The target was the urease accessory protein UreE from Oceanobacillus.

Target sequence: MIIERVITNIEQMSQEEIERRHKEKVYLESDDLMKRIQRVTTDHGKELGIRLKETRDLVAGDVLFMDENNMIIVDVLMDDLLIISPKSITEMGIIAHQLGNRHLPAQFEGNDMLVQYDYLVAELLDELQIPYRREDRKVKQGFRHIGHSHD

Starting binder sequence: QNFFDLFKKYFKELDEYYNNYYYYYFKEFFKQYYKQQKKKGKSKEEIDKEASKLIKQLYKVFQELHKQDQ

Here is the predicted structure of the unmutated complex.
């Protein structure tokens, strides 16, 4: 089976539409969410080819297949994260600048900034005295590196 | 819709040299910020005013840090 598009996301479906169907899962590493072309195996042992025609990333809850009784859904494995909790918008800006200079991807969850664990980032946060904690967590979207454009 | 226009203006201007992550970092932050403030019962006008203030503060921080990096 070849998947050429994402049908919808479970967040856009009614509770009834979700509950009446059997859920088959594709568990992906967060880094695999950015792969538009990949071979995956579901939790029922079914092999799928993903070859998205659209330029987009996969996200948690994306529906790859759906009929009346069944759906195949993307789920994401846990990441080892630094959860950074800046005390002000100024601290948030300082950290974003430092991460950007290092070309490190990050996501926001409310006022928290999420990055993949890196001991050098932890050392930076210690030096800046910006609060953080380390946790295993599922992210909703992958940590996409924004490529350097030509100068 | 002044909030999204102002956000795009400031962060696209900052993204031109070293900091192409700024737009993508803070786009999601302010989207979530707007949603949260609306849940607290603030009007769109109140949220736009406060978000504009935050965006201007971020812009000044990035301008200063960008100059120091040069």

Every structure and binding effect described here was computed, and none was measured.

## Candidate 1: Q36E

The swap Q36E, in the binder's second helix, left predicted binding about the same. Neither glutamine nor glutamate held a stable contact with the target, so the added charge apparently had no partner. The starting design remained the parent sequence.

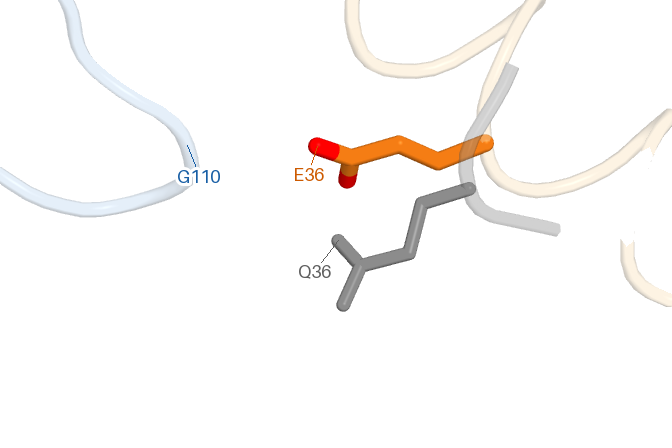
Q36E beside target Gly110, with the old side chain in gray, the new one in orange and the target's residues in blue. In every panel, a dashed line is a polar contact in that particular model; some don't hold up in repeat predictions, and the text doesn't count them.

## Candidate 2: L58Y

With L58Y in the third helix, the binder ranked far lower than the parent sequence. Leu58 had rested against target Ile89, a pairing of two aliphatic side chains, whereas the tyrosine variant could not be placed reliably on the target. A bulky ring with a polar hydroxyl probably fitted this site poorly.

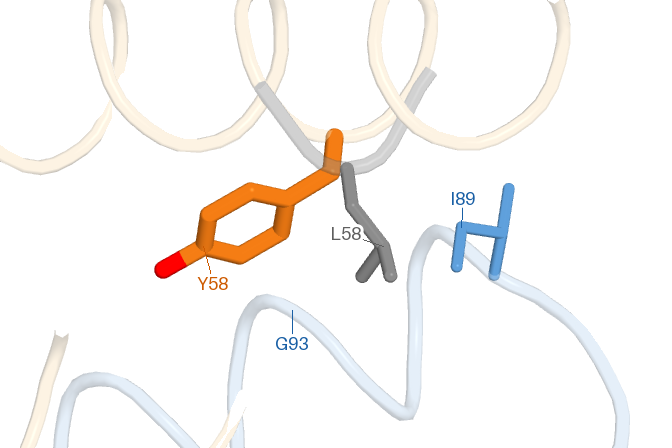
L58Y with target Ile89 and Gly93.

## Candidate 3: D69T

Computed binding held about steady with D69T, near the end of the third helix, and the swap was not kept. Asp69 had hydrogen-bonded to target His97 and Asn101, while threonine only grazed His97. Binder Tyr25 gained a contact with target Ile146, so either that compensated or the lost bonds had contributed little.

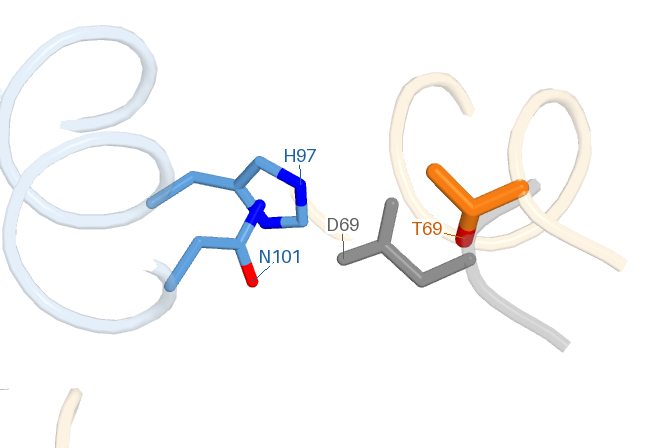
D69T with target His97 and Asn101.

## Candidate 4: N20Q

N20Q, in the loop between the binder's first two helices, ranked about level with the parent sequence, which was retained. Asparagine had brushed target Ile146, and the longer glutamine brushed Gly147 instead. One marginal contact had replaced another.

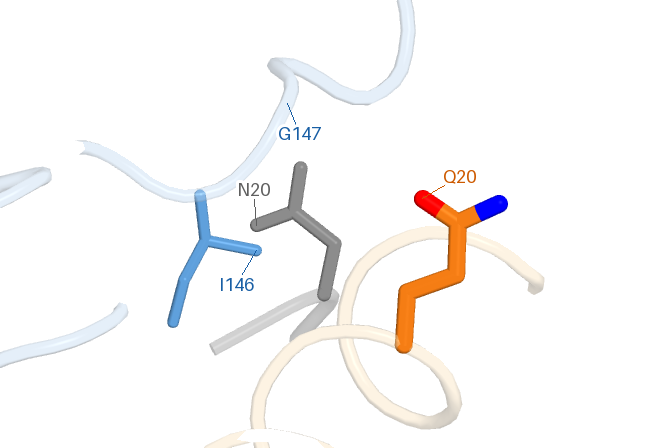
N20Q near target Ile146 and Gly147.

## Candidate 5: L58F

L58F was predicted to diminish binding greatly. Where leucine had met target Ile89, phenylalanine left the binder without a dependable binding mode. Since phenylalanine lacks tyrosine's hydroxyl, the size or shape of the ring was the likelier problem in both swaps.

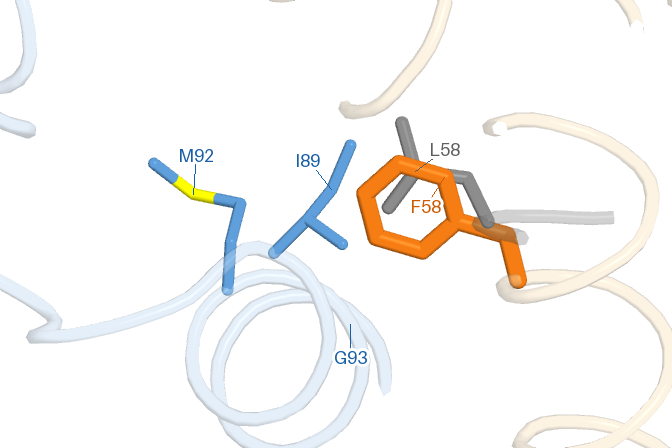
L58F with target Ile89, Met92 and Gly93.

## Candidate 6: N19Y/F29Y

The pair N19Y/F29Y made little difference to the ranking and was not carried forward. Binder loop position 19 had no lasting target contact before or after. In the second helix, Tyr29 kept phenylalanine's contacts with target Ile89 and Met92 but exchanged Phe108 for Asn111.

Elsewhere, binder Tyr17 reached target Gly100 and Ile146, and binder Tyr22 reached Ala96. Binder Tyr25 and Gln32 lost their respective links to target Ala106 and the Phe108 backbone. These gains and losses may have balanced.

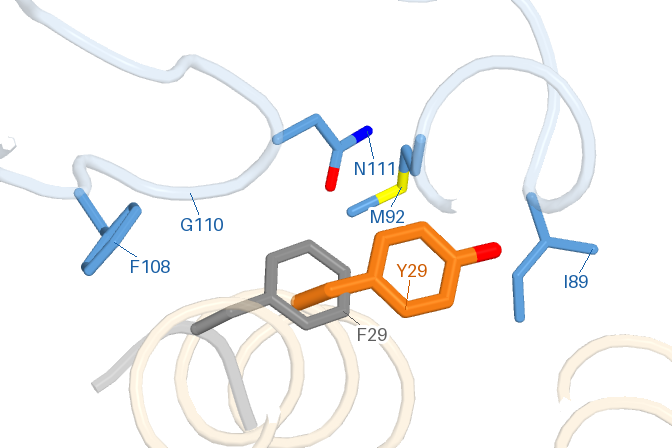
F29Y among target Ile89, Met92, Phe108 and Asn111.

## Candidate 7: F26L

The binder carrying F26L, in the second helix, was predicted to bind more tightly and became the parent sequence. Phe26 had lain against target Met92, Ala96 and Phe108, and the smaller leucine retained only Ala96.

The binder's loop, however, engaged more closely. Its Asn19 formed hydrogen bonds to target His103 and the Gly100 backbone, and its Tyr21 met target Leu104, although binder Tyr22 lost a hydrogen bond to target His97. Removing bulk at position 26 may have let the loop settle onto the target.

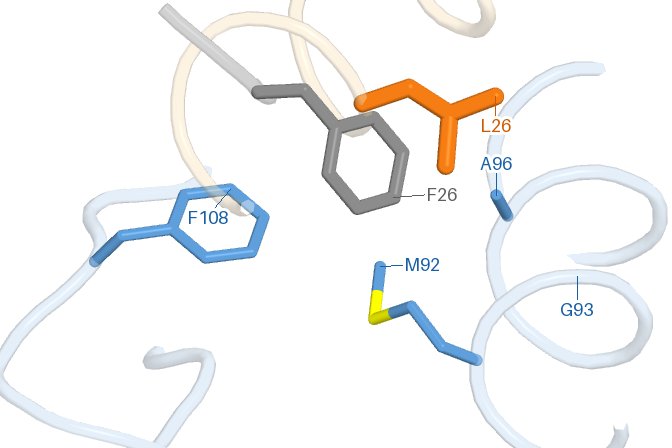
F26L with target Met92, Gly93, Ala96 and Phe108.

## Candidate 8: N19D

N19D left computed binding essentially unchanged, so the binder kept Asn19. Aspartate preserved the hydrogen bond to target His103 but lost the one to the Gly100 backbone, consistent with a carboxylate that can accept hydrogen bonds but not donate them. That backbone bond appeared dispensable.

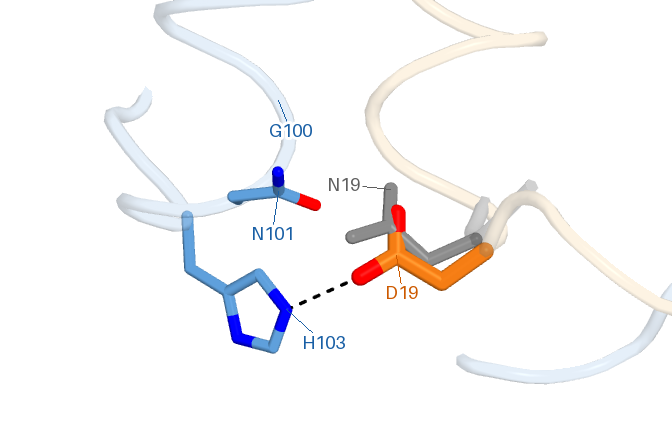
N19D beside target Gly100, Asn101 and His103.

## Candidate 9: Y23H/Q36L

Computed binding went up with Y23H/Q36L, and both second-helix swaps entered the parent sequence. Tyr23 had leaned on target His150, whereas histidine found no regular partner. Gln36 by now touched target Gly110, and leucine did the same.

A nonpolar side chain may have suited the surface at that glycine better than an amide did. The contacts offered no clear explanation, however, and neither swap was tested alone.

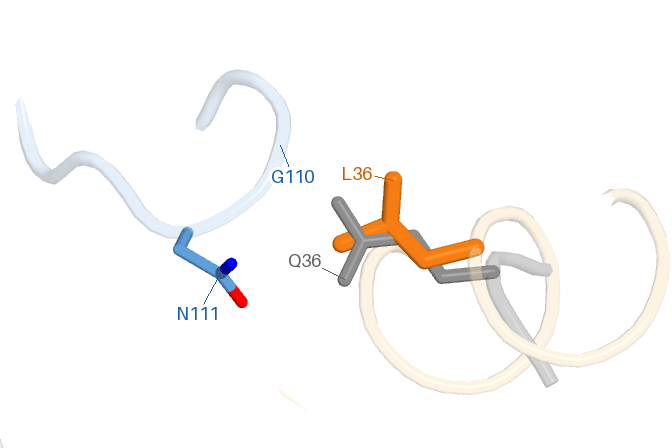
Q36L next to target Gly110 and Asn111.

## Candidate 10: Y21G

The loop swap Y21G ranked far below the parent sequence. Tyr21 had nestled among target Gly100, His103, Leu104 and Ile146, with hydrogen bonds to His145 and to the backbones of His103 and Ile146. Glycine merely skimmed Ile146 and Gly147.

Neighboring binder residues also lost hydrogen bonds, Asn19 to target Gly100 and His103 and Tyr22 to target Asn101, although binder Tyr25 picked up Ile146. The ring probably both filled this part of the site and steadied the loop, which a flexible glycine could not do.

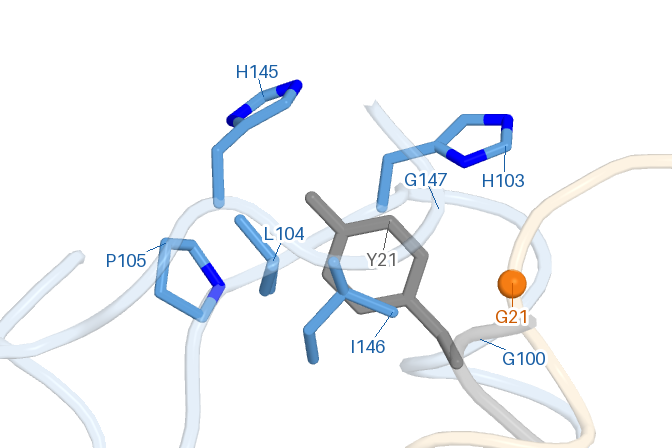
Y21G among target Gly100, His103, Leu104, His145 and Ile146.

## Candidate 11: Y18F/L58A

The Y18F/L58A variant was predicted to bind much more weakly, and its placement on the target was uncertain. Tyr18, in the first helix, had touched and hydrogen-bonded to target His97, and phenylalanine removed its hydroxyl. Alanine at position 58 removed most of the side chain that had covered target Ile89. Either loss, or both, could have been responsible.

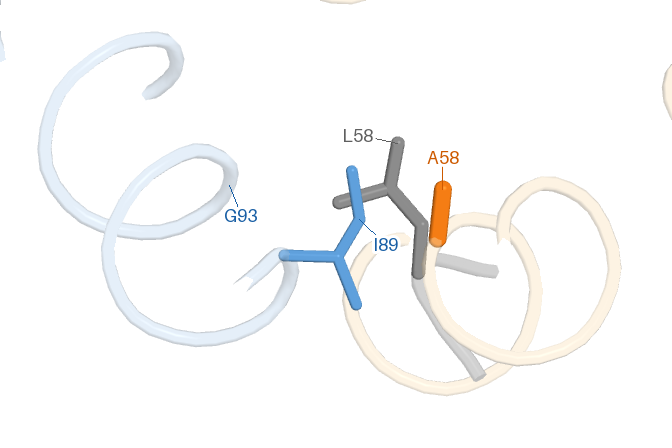
L58A with target Ile89 and Gly93.

## Candidate 12: L54R

Computed binding went down sharply with L54R in the third helix. Leu54 had been another of the binder's nonpolar partners for target Ile89, and with arginine no convincing complex emerged. A long, charged side chain was probably hard to accommodate against that hydrophobic residue.

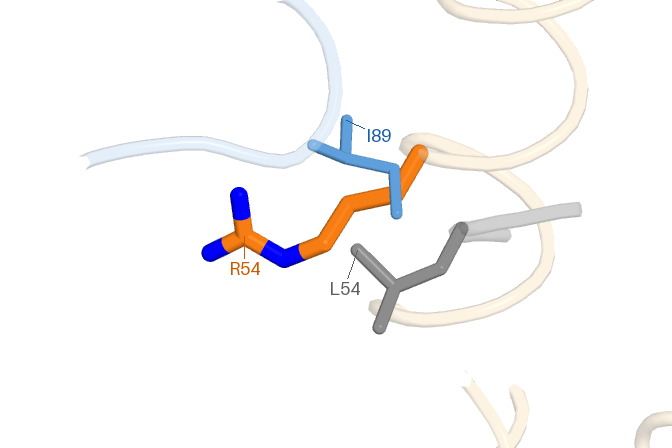
L54R beside target Ile89.

## Candidate 13: F29L

F29L was predicted to diminish binding substantially. Leucine still met target Met92 and Phe108 but no longer reached Ile89. Tyrosine had kept that contact in candidate 6, which suggested that position 29 needed the reach of an aromatic ring. The same phenylalanine-to-leucine change had thus ranked in opposite directions at binder positions only one helical turn apart.

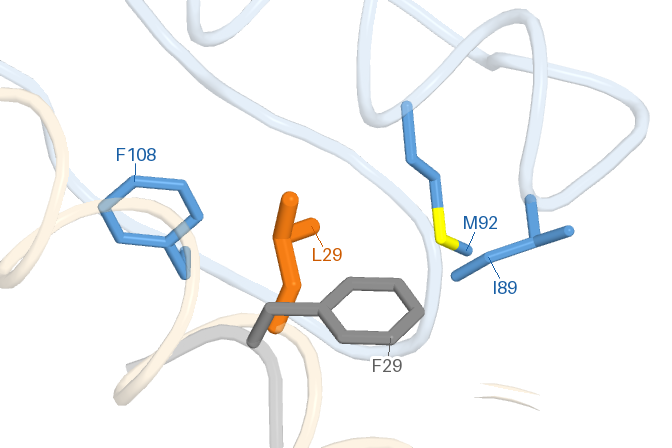
F29L with target Ile89, Met92 and Phe108.

## Candidate 14: Y21R/L65I

Together, Y21R/L65I ranked far lower than the parent sequence. Arg21 lay against target Gly100 and Asn101 and hydrogen-bonded to the latter, but gave up tyrosine's contacts with His103, Leu104, His145 and Ile146. In the third helix, Ile65 kept target His97 and lost Ile94.

Binder Asn19 and Tyr22 lost the same hydrogen bonds as with Y21G, while Tyr22 gained one to target His97 and binder Tyr25 met Ile146. The resemblance to Y21G pointed to the missing ring, though L65I may also have contributed.

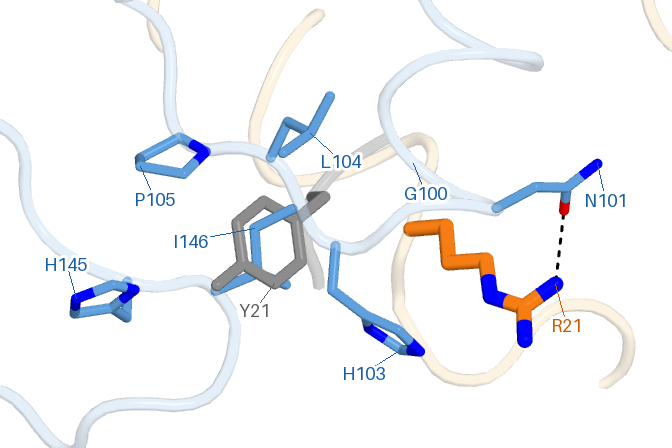
Y21R among target Gly100, Asn101, His103, His145 and Ile146.

## Candidate 15: Y17K

Y17K, in the first helix, was predicted to boost binding and joined the parent sequence. Neither tyrosine nor lysine contacted the target consistently, but the binder shifted its position. Its Asn20 now touched target Gly100 and hydrogen-bonded to the side chain and backbone of His97. Binder Asn19 lost its bonds to target Gly100 and His103, and binder Tyr21 lost its bond to the His103 backbone. The benefit was presumably indirect, and the contacts did not reveal why lysine prompted the shift.

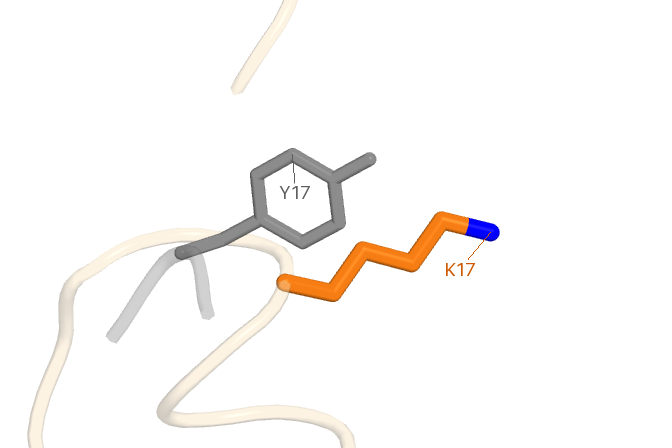
Y17K, with no target residue near enough to be drawn.

## Candidate 16: L65Y

With L65Y, the binder was predicted to bind far more weakly. Tyrosine kept leucine's partners, target Ile94 and His97, yet contacts disappeared elsewhere. Binder Asn20 lost its bond to the target's His97 backbone, binder Tyr25 left target Phe108, and binder Leu58 left target Met92. The larger ring may have disturbed how the whole binder sat.

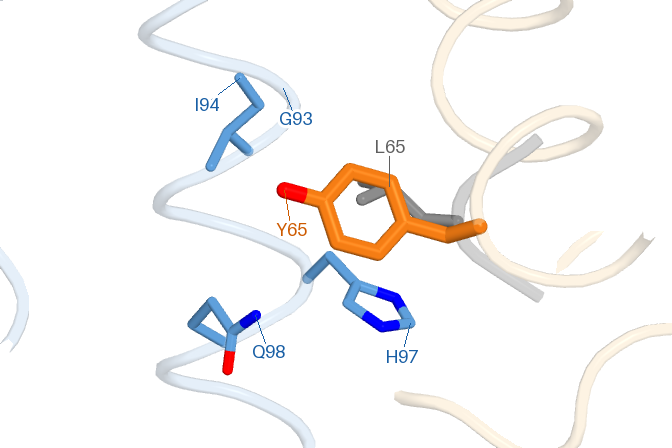
L65Y with target Gly93, Ile94, His97 and Gln98.

## The final design and the target's preferences

Candidate 15 was the best design overall. It carried Y17K/Y23H/F26L/Q36L and ranked far higher than the starting binder.

Final sequence: QNFFDLFKKYFKELDEKYNNYYHYYLKEFFKQYYKLQKKKGKSKEEIDKEASKLIKQLYKVFQELHKQDQ

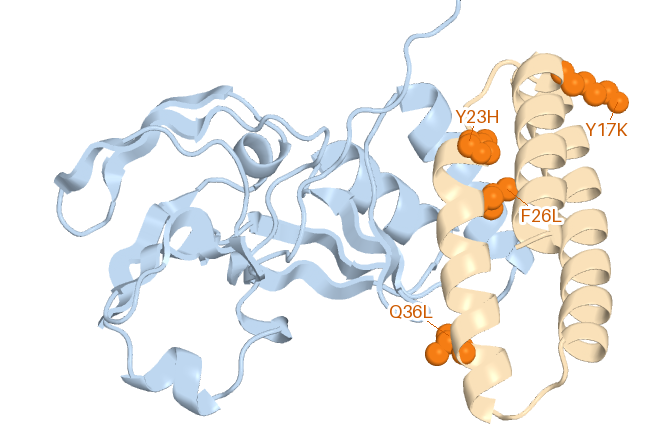
The whole final complex, with the target in pale blue, the binder in pale orange and the side chains that differ from the start as orange spheres.

The predictions favored a close hydrophobic fit around target Ile89, Met92 and Phe108, supplied by an aromatic ring at binder position 29 and leucines at 54 and 58. Leucine was also preferred over phenylalanine at binder position 26, and over tyrosine at 65, opposite target Ile94 and His97.

Around target Gly100, His103 and Ile146, they favored tyrosine at binder position 21. In the final model, binder Tyr24 and Tyr25 extended this patch with ring contacts and hydrogen bonds to the target's backbone, though neither was varied. Binder Asn20, Tyr22 and Asp69 gave target His97 polar partners, with threonine tolerated at 69 when tried. Binder Lys17 and the His23/Leu36 pair were favored for less certain reasons.

The changes to avoid in the binder, according to the predictions, were aromatic bulk at 58 or 65, arginine at 54, and loss of the ring at 21 or 29.